Reading a Binder Interface on a Bacterial CBS Domain Protein

The surface that this binder covers is mixed ground. Target helices offer it an oily face of leucine, isoleucine, methionine and alanine, target strands add valines and exposed backbone, and a scatter of lysines and arginines makes much of the rim positively charged. The target is a CBS domain-containing protein from a bacterium, and the binder is a minibinder of 94 residues. No laboratory binding data appear here: every structure and every effect described is computed.

Target sequence: MRVLELMHTHVVTVQPEDTLRDAVDKMDLYQVSGLPVVDEEGHLVGVITEHDIIRELLPHPGEAHTEESYRAEWQDLPTRASRVRGMQVKQAMTSNVIAVDENTDVLEAAAIMLQKKVKRLPVTAEGKLVGIISRIDICQAVLEDRL

Starting design: SSLTTEEGKKILIFALLFEYDEYDDDIKDFYDPDDDDDDDDGSGVVTYSLSEADIREIAEENYDWLEEHGLFVDENGKLPMSKEEFVELFVRIL

Computed backbone of the complex, before any changes:
Amino acid sequence: MRVLELMHTHVVTVQPEDTLRDAVDKMDLYQVSGLPVVDEEGHLVGVITEHDIIRELLPHPGEAHTEESYRAEWQDLPTRASRVRGMQVKQAMTSNVIAVDENTDVLEAAAIMLQKKVKRLPVTAEGKLVGIISRIDICQAVLEDRL
Amino acid sequence: SSLTTEEGKKILIFALLFEYDEYDDDIKDFYDPDDDDDDDDGSGVVTYSLSEADIREIAEENYDWLEEHGLFVDENGKLPMSKEEFVELFVRIL
Repeated sequence: MRVLELMHTHVVTVQPEDTLRDAVDKMDLYQVSGLPVVDEEGHLVGVITEHDIIRELLPHPGEAHTEESYRAEWQDLPTRASRVRGMQVKQAMTSNVIAVDENTDVLEAAAIMLQKKVKRLPVTAEGKLVGIISRIDICQAVLEDRL
Repeated sequence: SSLTTEEGKKILIFALLFEYDEYDDDIKDFYDPDDDDDDDDGSGVVTYSLSEADIREIAEENYDWLEEHGLFVDENGKLPMSKEEFVELFVRIL
């Protein structure tokens, strides 16, 4: 069975030029913790996650770590939140993306999810995002005796 | 007792789908390498596939995990096939 036979084709995405606020709003609306990033031509160029956005809100580890400087970072949270809200997705996203081809065997996709410790994989055809395959899709197919 | 090829395939799929999801707090929605010491080129969408070496490693870790957690084991805590048989089944299926 190939991934294209199980994948979801109605994929919620964002563009690299969208704001992090746009990404958070979509994550909240669709109840997901990450979104594929696609360009104007539909090519997969990255992934933006809640973790990526939270990392931008927190004090960076490489900054000075005195108690006084750390306290100042927390008092500055409203200013940092305002900056992060207006950041573009491409500035915070993971551009090192692992995807599978639409013709990939479903069992191989499941093994990749296990190896990489992920619940979902973007599915591509010739670099364009064509779907998302998740563990639950595979699980449902197994339980329905389709595999 | 030995399993049929089809029964073994279903056990492998089930083990692949469920074992880490229930017991690992590090499972993420998408791949997100945040503590990676490896030199990534800082870019690139990779159409990923498994090598035979990858498949063998996954199968070995999967077997060890199932045995450790007592999943699909008989009354003696033994899986229905040897580790070597399990690994070769993964390689044959994938």

The starting binder lays its first helix along the oily helical face. A long loop then crosses to the target's strands, a short strand pairs with target backbone, and a second helix adds a few contacts. The third helix sits mostly away from the target. Each trial below makes two changes to the running best, and the reader may like to guess before reading on.

Q: Trial 1 changes Glu19 to Gln and Gly42 to Ile in the starting design. Glu19, on the binder's first helix, packs against the target's Leu114. Gly42, in the loop before the binder's strand, has no steady contact with the target. What happens to binding?

A: The pair is predicted to boost binding, and both changes are carried forward. Gln19 still packs against target Leu114, while Ile42 now rests on the target's Asn96 and Ile98 and its backbone hydrogen-bonds to Asn96. A likely reason is that isoleucine supplies an oily side chain where glycine had none, though the trial cannot split the credit between the two changes.

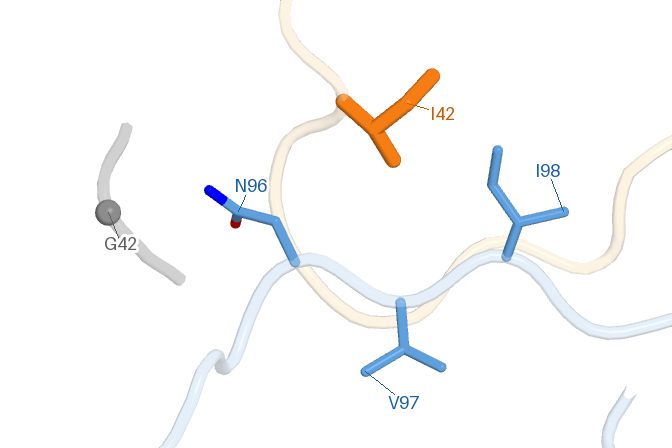
Gly42 to Ile, with the old binder laid onto the new pose, the old side chain in gray, the new one in orange and target residues Asn96, Val97 and Ile98 in blue. Dashes in these pictures mark polar contacts in a single prediction; the text goes by what most predictions agree on, which may be fewer bonds.

Q: Trial 2 changes Thr5 to Asp and Tyr20 to Ser. Thr5, early in the first helix, has no steady target contact. Tyr20, on the same helix, packs on the target's Met113, Lys119 and Arg135, and its side chain hydrogen-bonds to the backbone of Val118. Can a small serine stand in for that tyrosine?

A: Computed binding stays about level, so the running best is unchanged. Ser20 gives up the packing and hydrogen-bonds to target Arg135 instead, while Asp5 still meets nothing on the target. Perhaps the new polar contact roughly pays for the lost bulk, but the two changes came together.

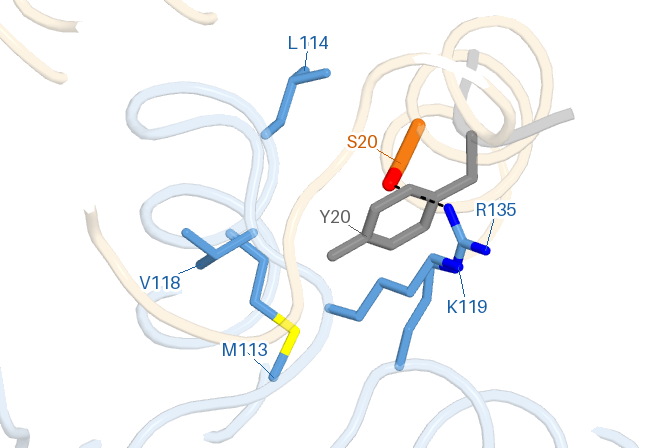
Tyr20 to Ser, shown with target residues Met113, Leu114, Val118, Lys119 and Arg135.

Q: Trial 3 tries Tyr20 to Ser again, this time with Pro80 to Val. Tyr20 has the same contacts as before, and Pro80 lies in a loop with no steady target contact. Does the new partner matter?

A: This version is superior by the score, and Ser20 and Val80 join the running best. Ser20 again hydrogen-bonds to target Arg135, and nearby Leu16 now packs on the target's Met113 and Leu114. The smaller serine may leave its neighbors more room. Since the same serine made little difference beside Asp5, its own share of the gain stays uncertain.

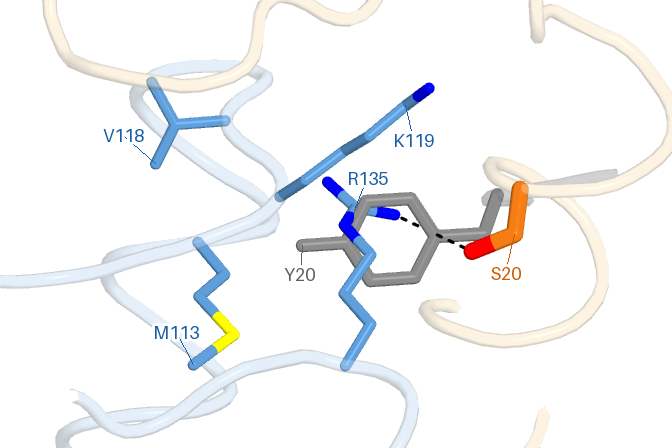
Tyr20 to Ser, shown with target residues Met113, Val118, Lys119 and Arg135.

Q: Trial 4 changes Lys9 to Gly and Pro33 to Phe. Lys9, on the first helix, packs against target Leu107, and Pro33, in the long loop, packs against target Thr94. What do a lost side chain and an added ring do together?

A: Computed binding goes down sharply, and neither change is kept. Gly9 only grazes Leu107, and Phe33 shifts from Thr94 to the target's Asn96. Further along the helix, Leu16 loses target Ile138 and Gln19 loses its hydrogen bond to the backbone of Leu114. Glycine tends to loosen helices, which may contribute, but the trial does not separate it from the phenylalanine.

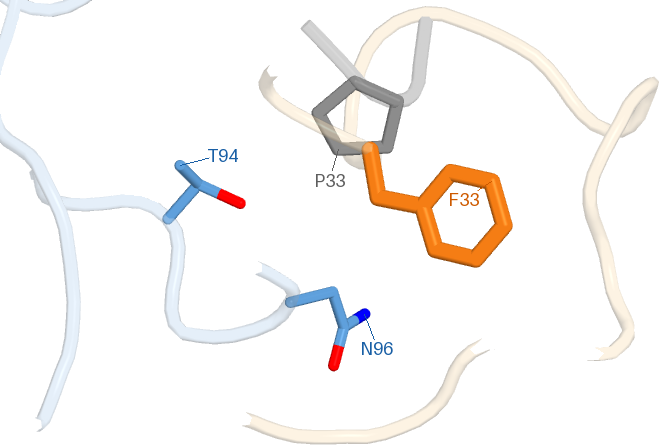
Pro33 to Phe, shown with target residues Thr94 and Asn96.

Q: Trial 5 changes Asp32 to Lys and Lys78 to Asn. Asp32, in the long loop, just brushes the target's His51, and Lys78 sits in a loop without steady target contact. Is reversing the charge at 32 useful?

A: The effect is predicted to be negligible, and the running best stands. Lys32 does pick up contacts: it packs on and hydrogen-bonds to target Thr49 and forms a salt bridge with Asp52, though it also sits near the like-charged Arg55. Meanwhile the binder's Asp36 loses its salt bridge with target Lys116, which may offset the gain.

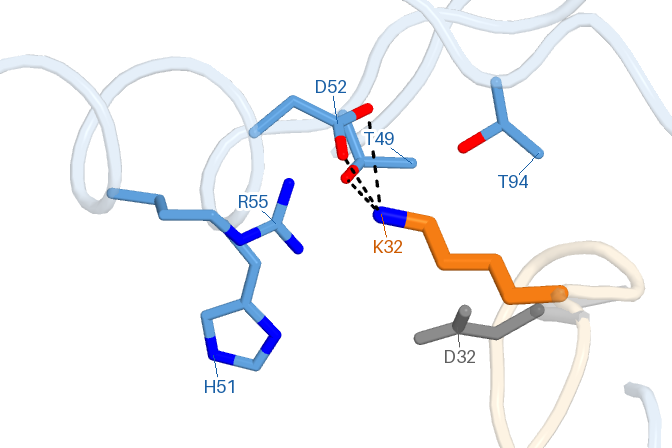
Asp32 to Lys, shown with target residues Thr49, His51, Asp52, Arg55 and Thr94.

Q: Trial 6 repeats Asp32 to Lys, now with Ser43 to Asp. Asp32 still only brushes His51, and Ser43, in the loop before the strand, has a similarly faint contact with target Asn96. Does this pairing fare differently?

A: Again the score hardly moves, and nothing is carried forward. Lys32 makes the same links to target Thr49 and Asp52, while Asp43 touches Asn96 no more firmly than serine did. The Asp36 salt bridge with Lys116 disappears once more, and Pro33 leaves Thr94, so gains and losses may cancel.

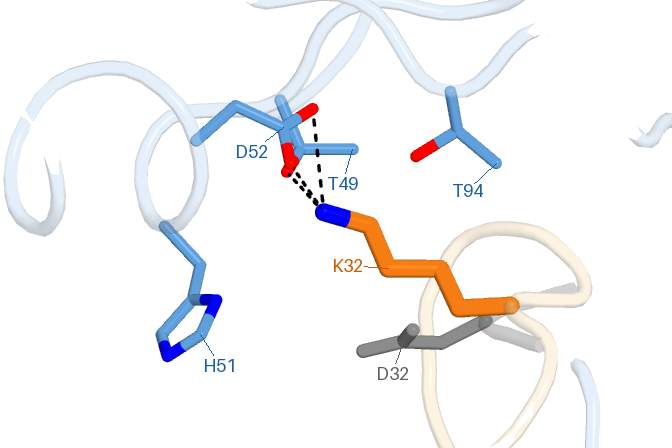
Asp32 to Lys, shown with target residues Thr49, His51, Asp52 and Thr94.

Q: Trial 7 puts Asp32 to Lys beside Phe86 to Met. Asp32 is as before, and Phe86, on the third helix, has no steady contact with the target. What should one expect of this pair?

A: Here computed binding goes up, and Lys32 and Met86 enter the running best. Lys32 again reaches Thr49 and Asp52 on the target, as an opposite charge near Asp52 should allow. Met86 touches nothing there, but the binder's Lys9 gains target Leu147 and Ile58 gains Ala111. The contacts do not settle why this pair gains where the earlier lysine pairs drew level.

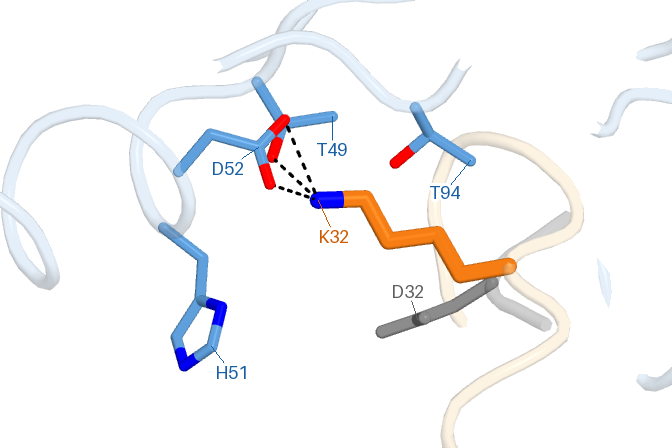
Asp32 to Lys, shown with target residues Thr49, His51, Asp52 and Thr94.

Q: Trial 8 changes Tyr48 to Met and Leu50 to Ile, both in the loop after the binder's strand. Tyr48 packs on the target's Ile98, Ile112 and Lys116, hydrogen-bonds to Gln115 through its side chain, and pairs by backbone with Ala99. Leu50 packs on Glu108, Ala111 and Ile112, and its backbone hydrogen-bonds to Glu108. Will other oily side chains serve as well?

A: The pair is inferior by the score and is dropped. Met48 keeps Ile98, Ile112 and the backbone pairing, but loses Lys116 and Gln115 on the target; Ile50 loses Ala111. Methionine has no hydroxyl with which to replace tyrosine's hydrogen bond, a plausible part of the cost.

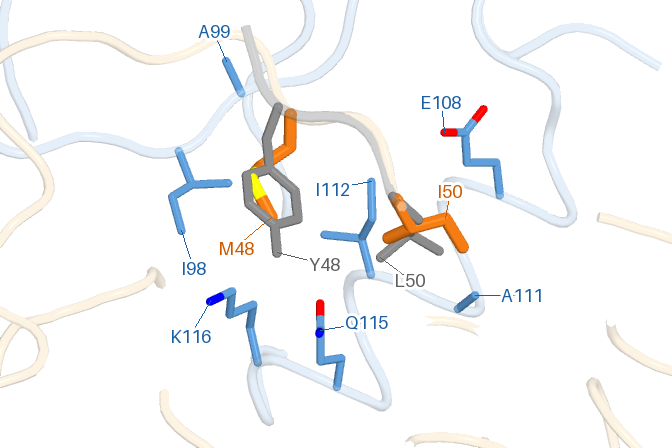
Tyr48 to Met and Leu50 to Ile, shown with target residues Ile98, Ala99, Glu108, Ala111, Ile112, Gln115 and Lys116.

Q: Trial 9 changes Ser43 to Asp and Leu89 to Val. Ser43 makes only a faint contact with target Asn96, and Leu89, on the third helix, has no steady contact with the target. Is there anything to win here?

A: Predicted binding is essentially unchanged, and the running best remains. Asp43 stays on the fringe of Asn96, and Val89 is as remote from the target as leucine was. That fits two positions that contribute little directly to the interface.

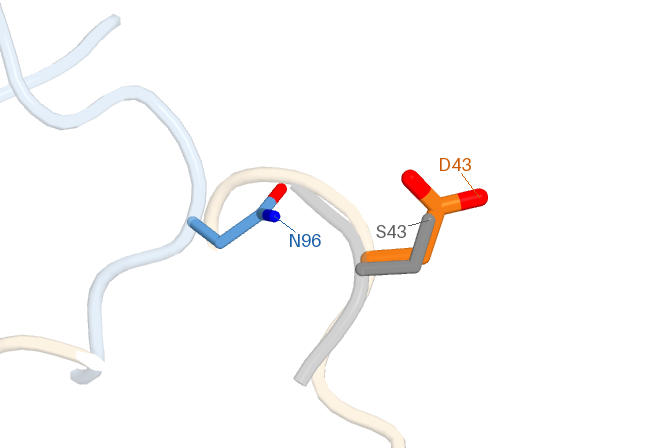
Ser43 to Asp, shown with target residue Asn96.

Q: Trial 10 changes Ile27 to Thr and Lys32 back to Asp. Ile27, at the start of the long loop, packs on the target's Lys117, Val118, Lys119 and Arg135. Lys32 holds Thr49 and Asp52, with Arg55 nearby. How does the interface respond?

A: The two changes are predicted to diminish binding, and they are not kept. Thr27 retains only Lys117 and Lys119, and Asp32 has no steady target contact. The salt bridge between the binder's Asp36 and target Lys116 returns, yet does not rescue the score. Losing oily surface at 27 and a favorable charge at 32 could both contribute.

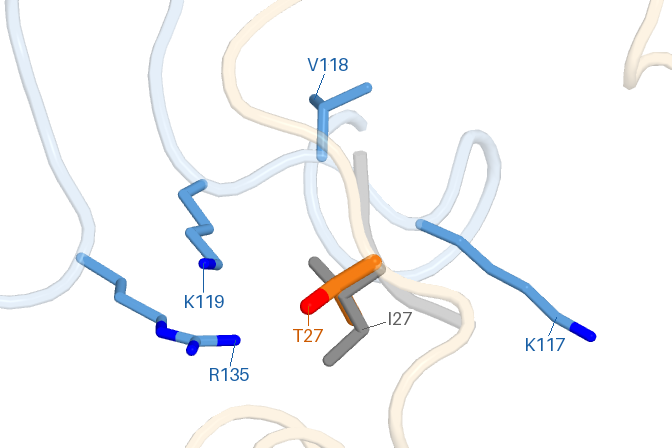
Ile27 to Thr, shown with target residues Lys117, Val118, Lys119 and Arg135.

Q: Trial 11 changes Ser20 to Ile and Ile93 to Met. Ser20 hydrogen-bonds to target Arg135, and Ile93, near the end of the third helix, lightly touches target Leu107. Would more oily bulk at 20 help?

A: Computed binding goes down, so serine and isoleucine stay. Ile20 packs on Arg135 but cannot hydrogen-bond through its side chain, which may count against it. Met93 does pack on Leu107, while the neighboring Leu16 loses target Ala110 and Met113 and its backbone bond to Arg135.

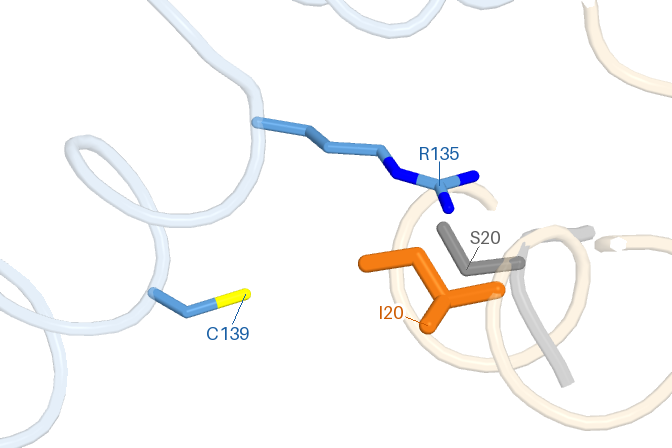
Ser20 to Ile, shown with target residues Arg135 and Cys139.

Q: Trial 12 returns to the loop after the strand with Tyr48 to His and Leu50 to Val. Tyr48 touches Ile98, Ile112, Lys116, Gln115 and Ala99 on the target, and Leu50 touches Glu108, Ala111 and Ile112. Can a different ring and a shorter oily chain hold the site?

A: This pair, too, is inferior by the score and goes no further. His48 keeps all of tyrosine's listed contacts. Val50 keeps Glu108 but no longer packs on Ala111 or Ile112, so its smaller size is a reasonable suspect, though not a proven one.

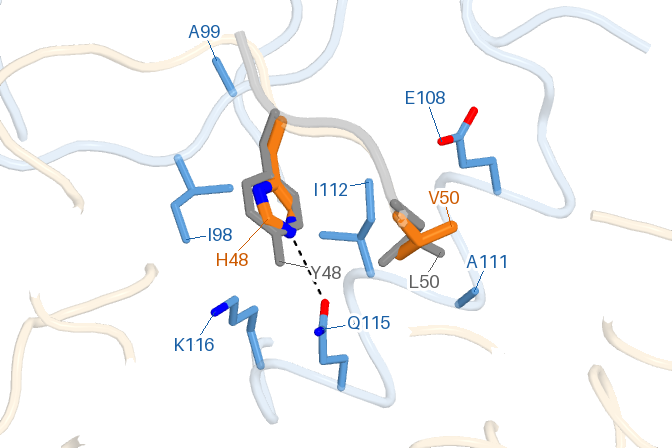
Tyr48 to His and Leu50 to Val, shown with target residues Ile98, Ala99, Glu108, Ala111, Ile112, Gln115 and Lys116.

Q: Trial 13 changes Lys28 to Tyr and Val46 to Glu. Both old residues meet the target through backbone alone: Lys28, in the long loop, pairs with Lys117 and Lys119, and Val46, in the strand, with Val97 and Ala99. If the backbone does the work, are the side chains free to vary?

A: Not freely, it seems: binding is predicted to weaken, and the running best holds. Both backbone pairings survive, and the binder's Asp24 even gains a salt bridge with target Lys119, while Asp29 loses a backbone bond to that same lysine. These contacts do not clearly explain the drop.

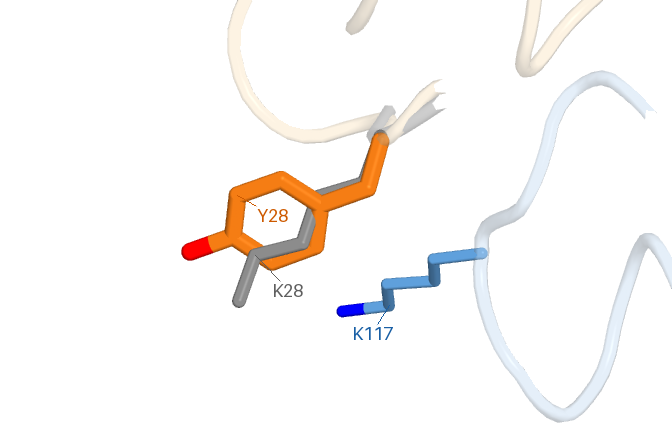
Lys28 to Tyr, shown with target residue Lys117.

Q: Trial 14 changes Gln19 to Tyr and Ser43 to Asp. Gln19 packs on target Leu114, and its side chain hydrogen-bonds to that residue's backbone and to Arg135. Ser43 again barely meets Asn96. Is an aromatic ring a fair exchange at 19?

A: By the score it is close to an even trade, and the running best does not change. Tyr19 packs on the target's Leu114 and Lys117 but gives up both hydrogen bonds, and Asp43 remains marginal. Broader packing may make up for the lost polar contacts.

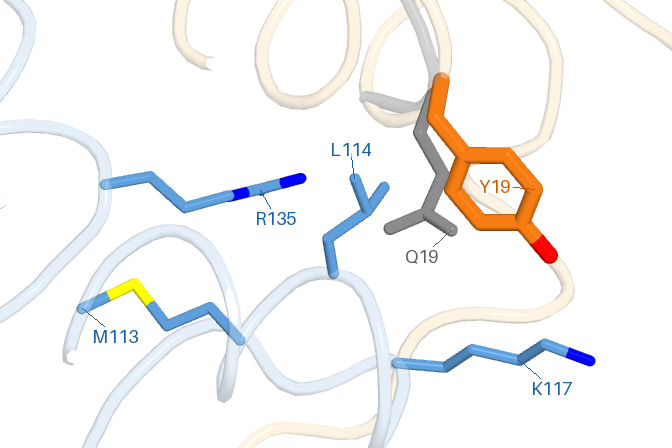
Gln19 to Tyr, shown with target residues Met113, Leu114, Lys117 and Arg135.

Q: Trial 15 changes Phe30 to Tyr and Ile58 to Leu. Phe30, in the long loop, packs on the target's Gly34, Leu35, Pro36, Val47, Arg120, Pro122 and Ile132. Ile58, on the second helix, packs on Ala111 and Gln115. How sensitive are these spots to close relatives?

A: Little changes in the computed binding, and the older pair stays. Tyr30 keeps Gly34, Val47, Arg120 and Pro122, and Leu58 adds target Leu114 to its contacts. Both changes are conservative, an aromatic ring for a ring and an oily chain for an oily chain, which may be why the site tolerates them.

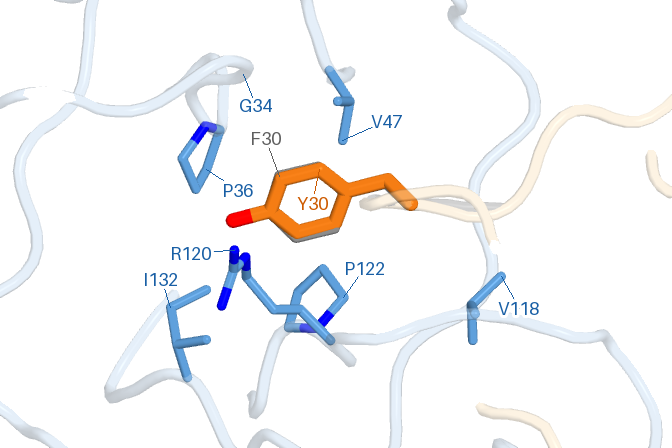
Phe30 to Tyr, shown with target residues Gly34, Pro36, Val47, Val118, Arg120, Pro122 and Ile132.

Q: Trial 16 changes Tyr31 to Leu and Asp54 to Glu. Tyr31, in the long loop, packs on the target's Ile98 and Lys116, and Asp54, on the second helix, hydrogen-bonds to Gln115. Do these gentler-looking changes pass?

A: They are predicted to diminish binding and are set aside. Leu31 keeps both contacts and adds target Val118, but Glu54 only skims Gln115, and Tyr48 loses its own hydrogen bond there. Weaker polar contact with Gln115 may be part of the cost.

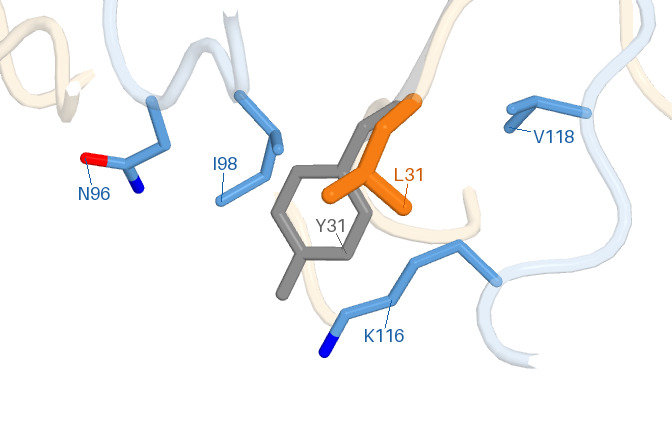
Tyr31 to Leu, shown with target residues Asn96, Ile98, Lys116 and Val118.

Q: Trial 17 changes Leu16 to Asp and Ile93 to Tyr. Leu16, on the first helix, packs on the target's Ala110, Met113, Leu114, Arg135 and Ile138, with a backbone bond to Arg135. Ile93 lightly touches Leu107. What does a charge do at 16?

A: Computed binding falls steeply, and the running best stays in place. Neither Asp16 nor Tyr93 has a steady target contact, and the neighbors Leu12 and Ala15 lose Ala111 and Leu114. A charged side chain suits such oily surroundings poorly, a likely major factor even though two changes were made.

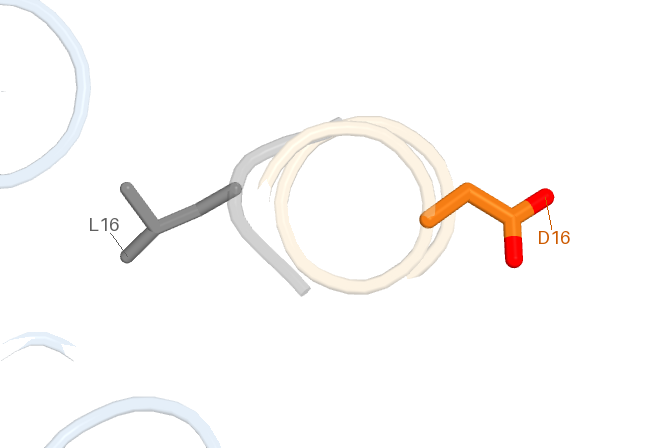
Leu16 to Asp, with the old binder laid onto the new pose and no target residue close enough to be drawn.

The overall best is therefore the design reached in trial 7. It carries Gln19, Ser20, Lys32, Ile42, Val80 and Met86, and it is predicted to bind far better than the starting design.

Final design: SSLTTEEGKKILIFALLFQSDEYDDDIKDFYKPDDDDDDDDISGVVTYSLSEADIREIAEENYDWLEEHGLFVDENGKLVMSKEEMVELFVRIL

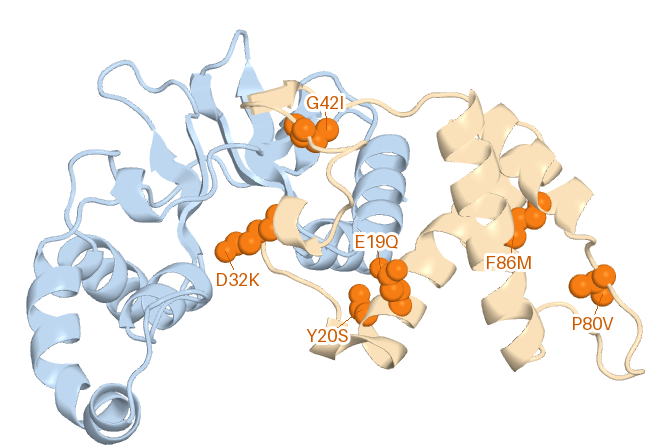
The whole final complex, with the target in pale blue, the binder in pale orange and the side chains that differ from the start as orange spheres.

What does this target want from a binder? The predictions favor an oily first helix, with Leu16 at its center against target Ala110, Met113, Leu114 and Ile138; a charge there is best avoided. Beside it, position 20 seems to suit a small polar residue that can hydrogen-bond to Arg135, and position 19 accepts either glutamine or tyrosine. In the long loop, an aromatic residue at 30 fills the pocket around Gly34, Val47 and Pro122, and an oily residue at 27 looks preferable to threonine. Lysine at 32 meets Asp52 well, but its benefit showed in only one of three pairings, so it deserves modest confidence. After the strand, the predictions favor keeping Tyr48 and Leu50 together, since both pairs of replacements scored lower. The strand's backbone pairing with Val97 and Ala99 is worth preserving, though keeping it did not protect the design when Lys28 and Val46 changed. Aspartate at 43 adds nothing visible, and Gly9 with Phe33 is a combination to avoid. Because the changes came in pairs, most of these lessons are leanings to test, not settled rules.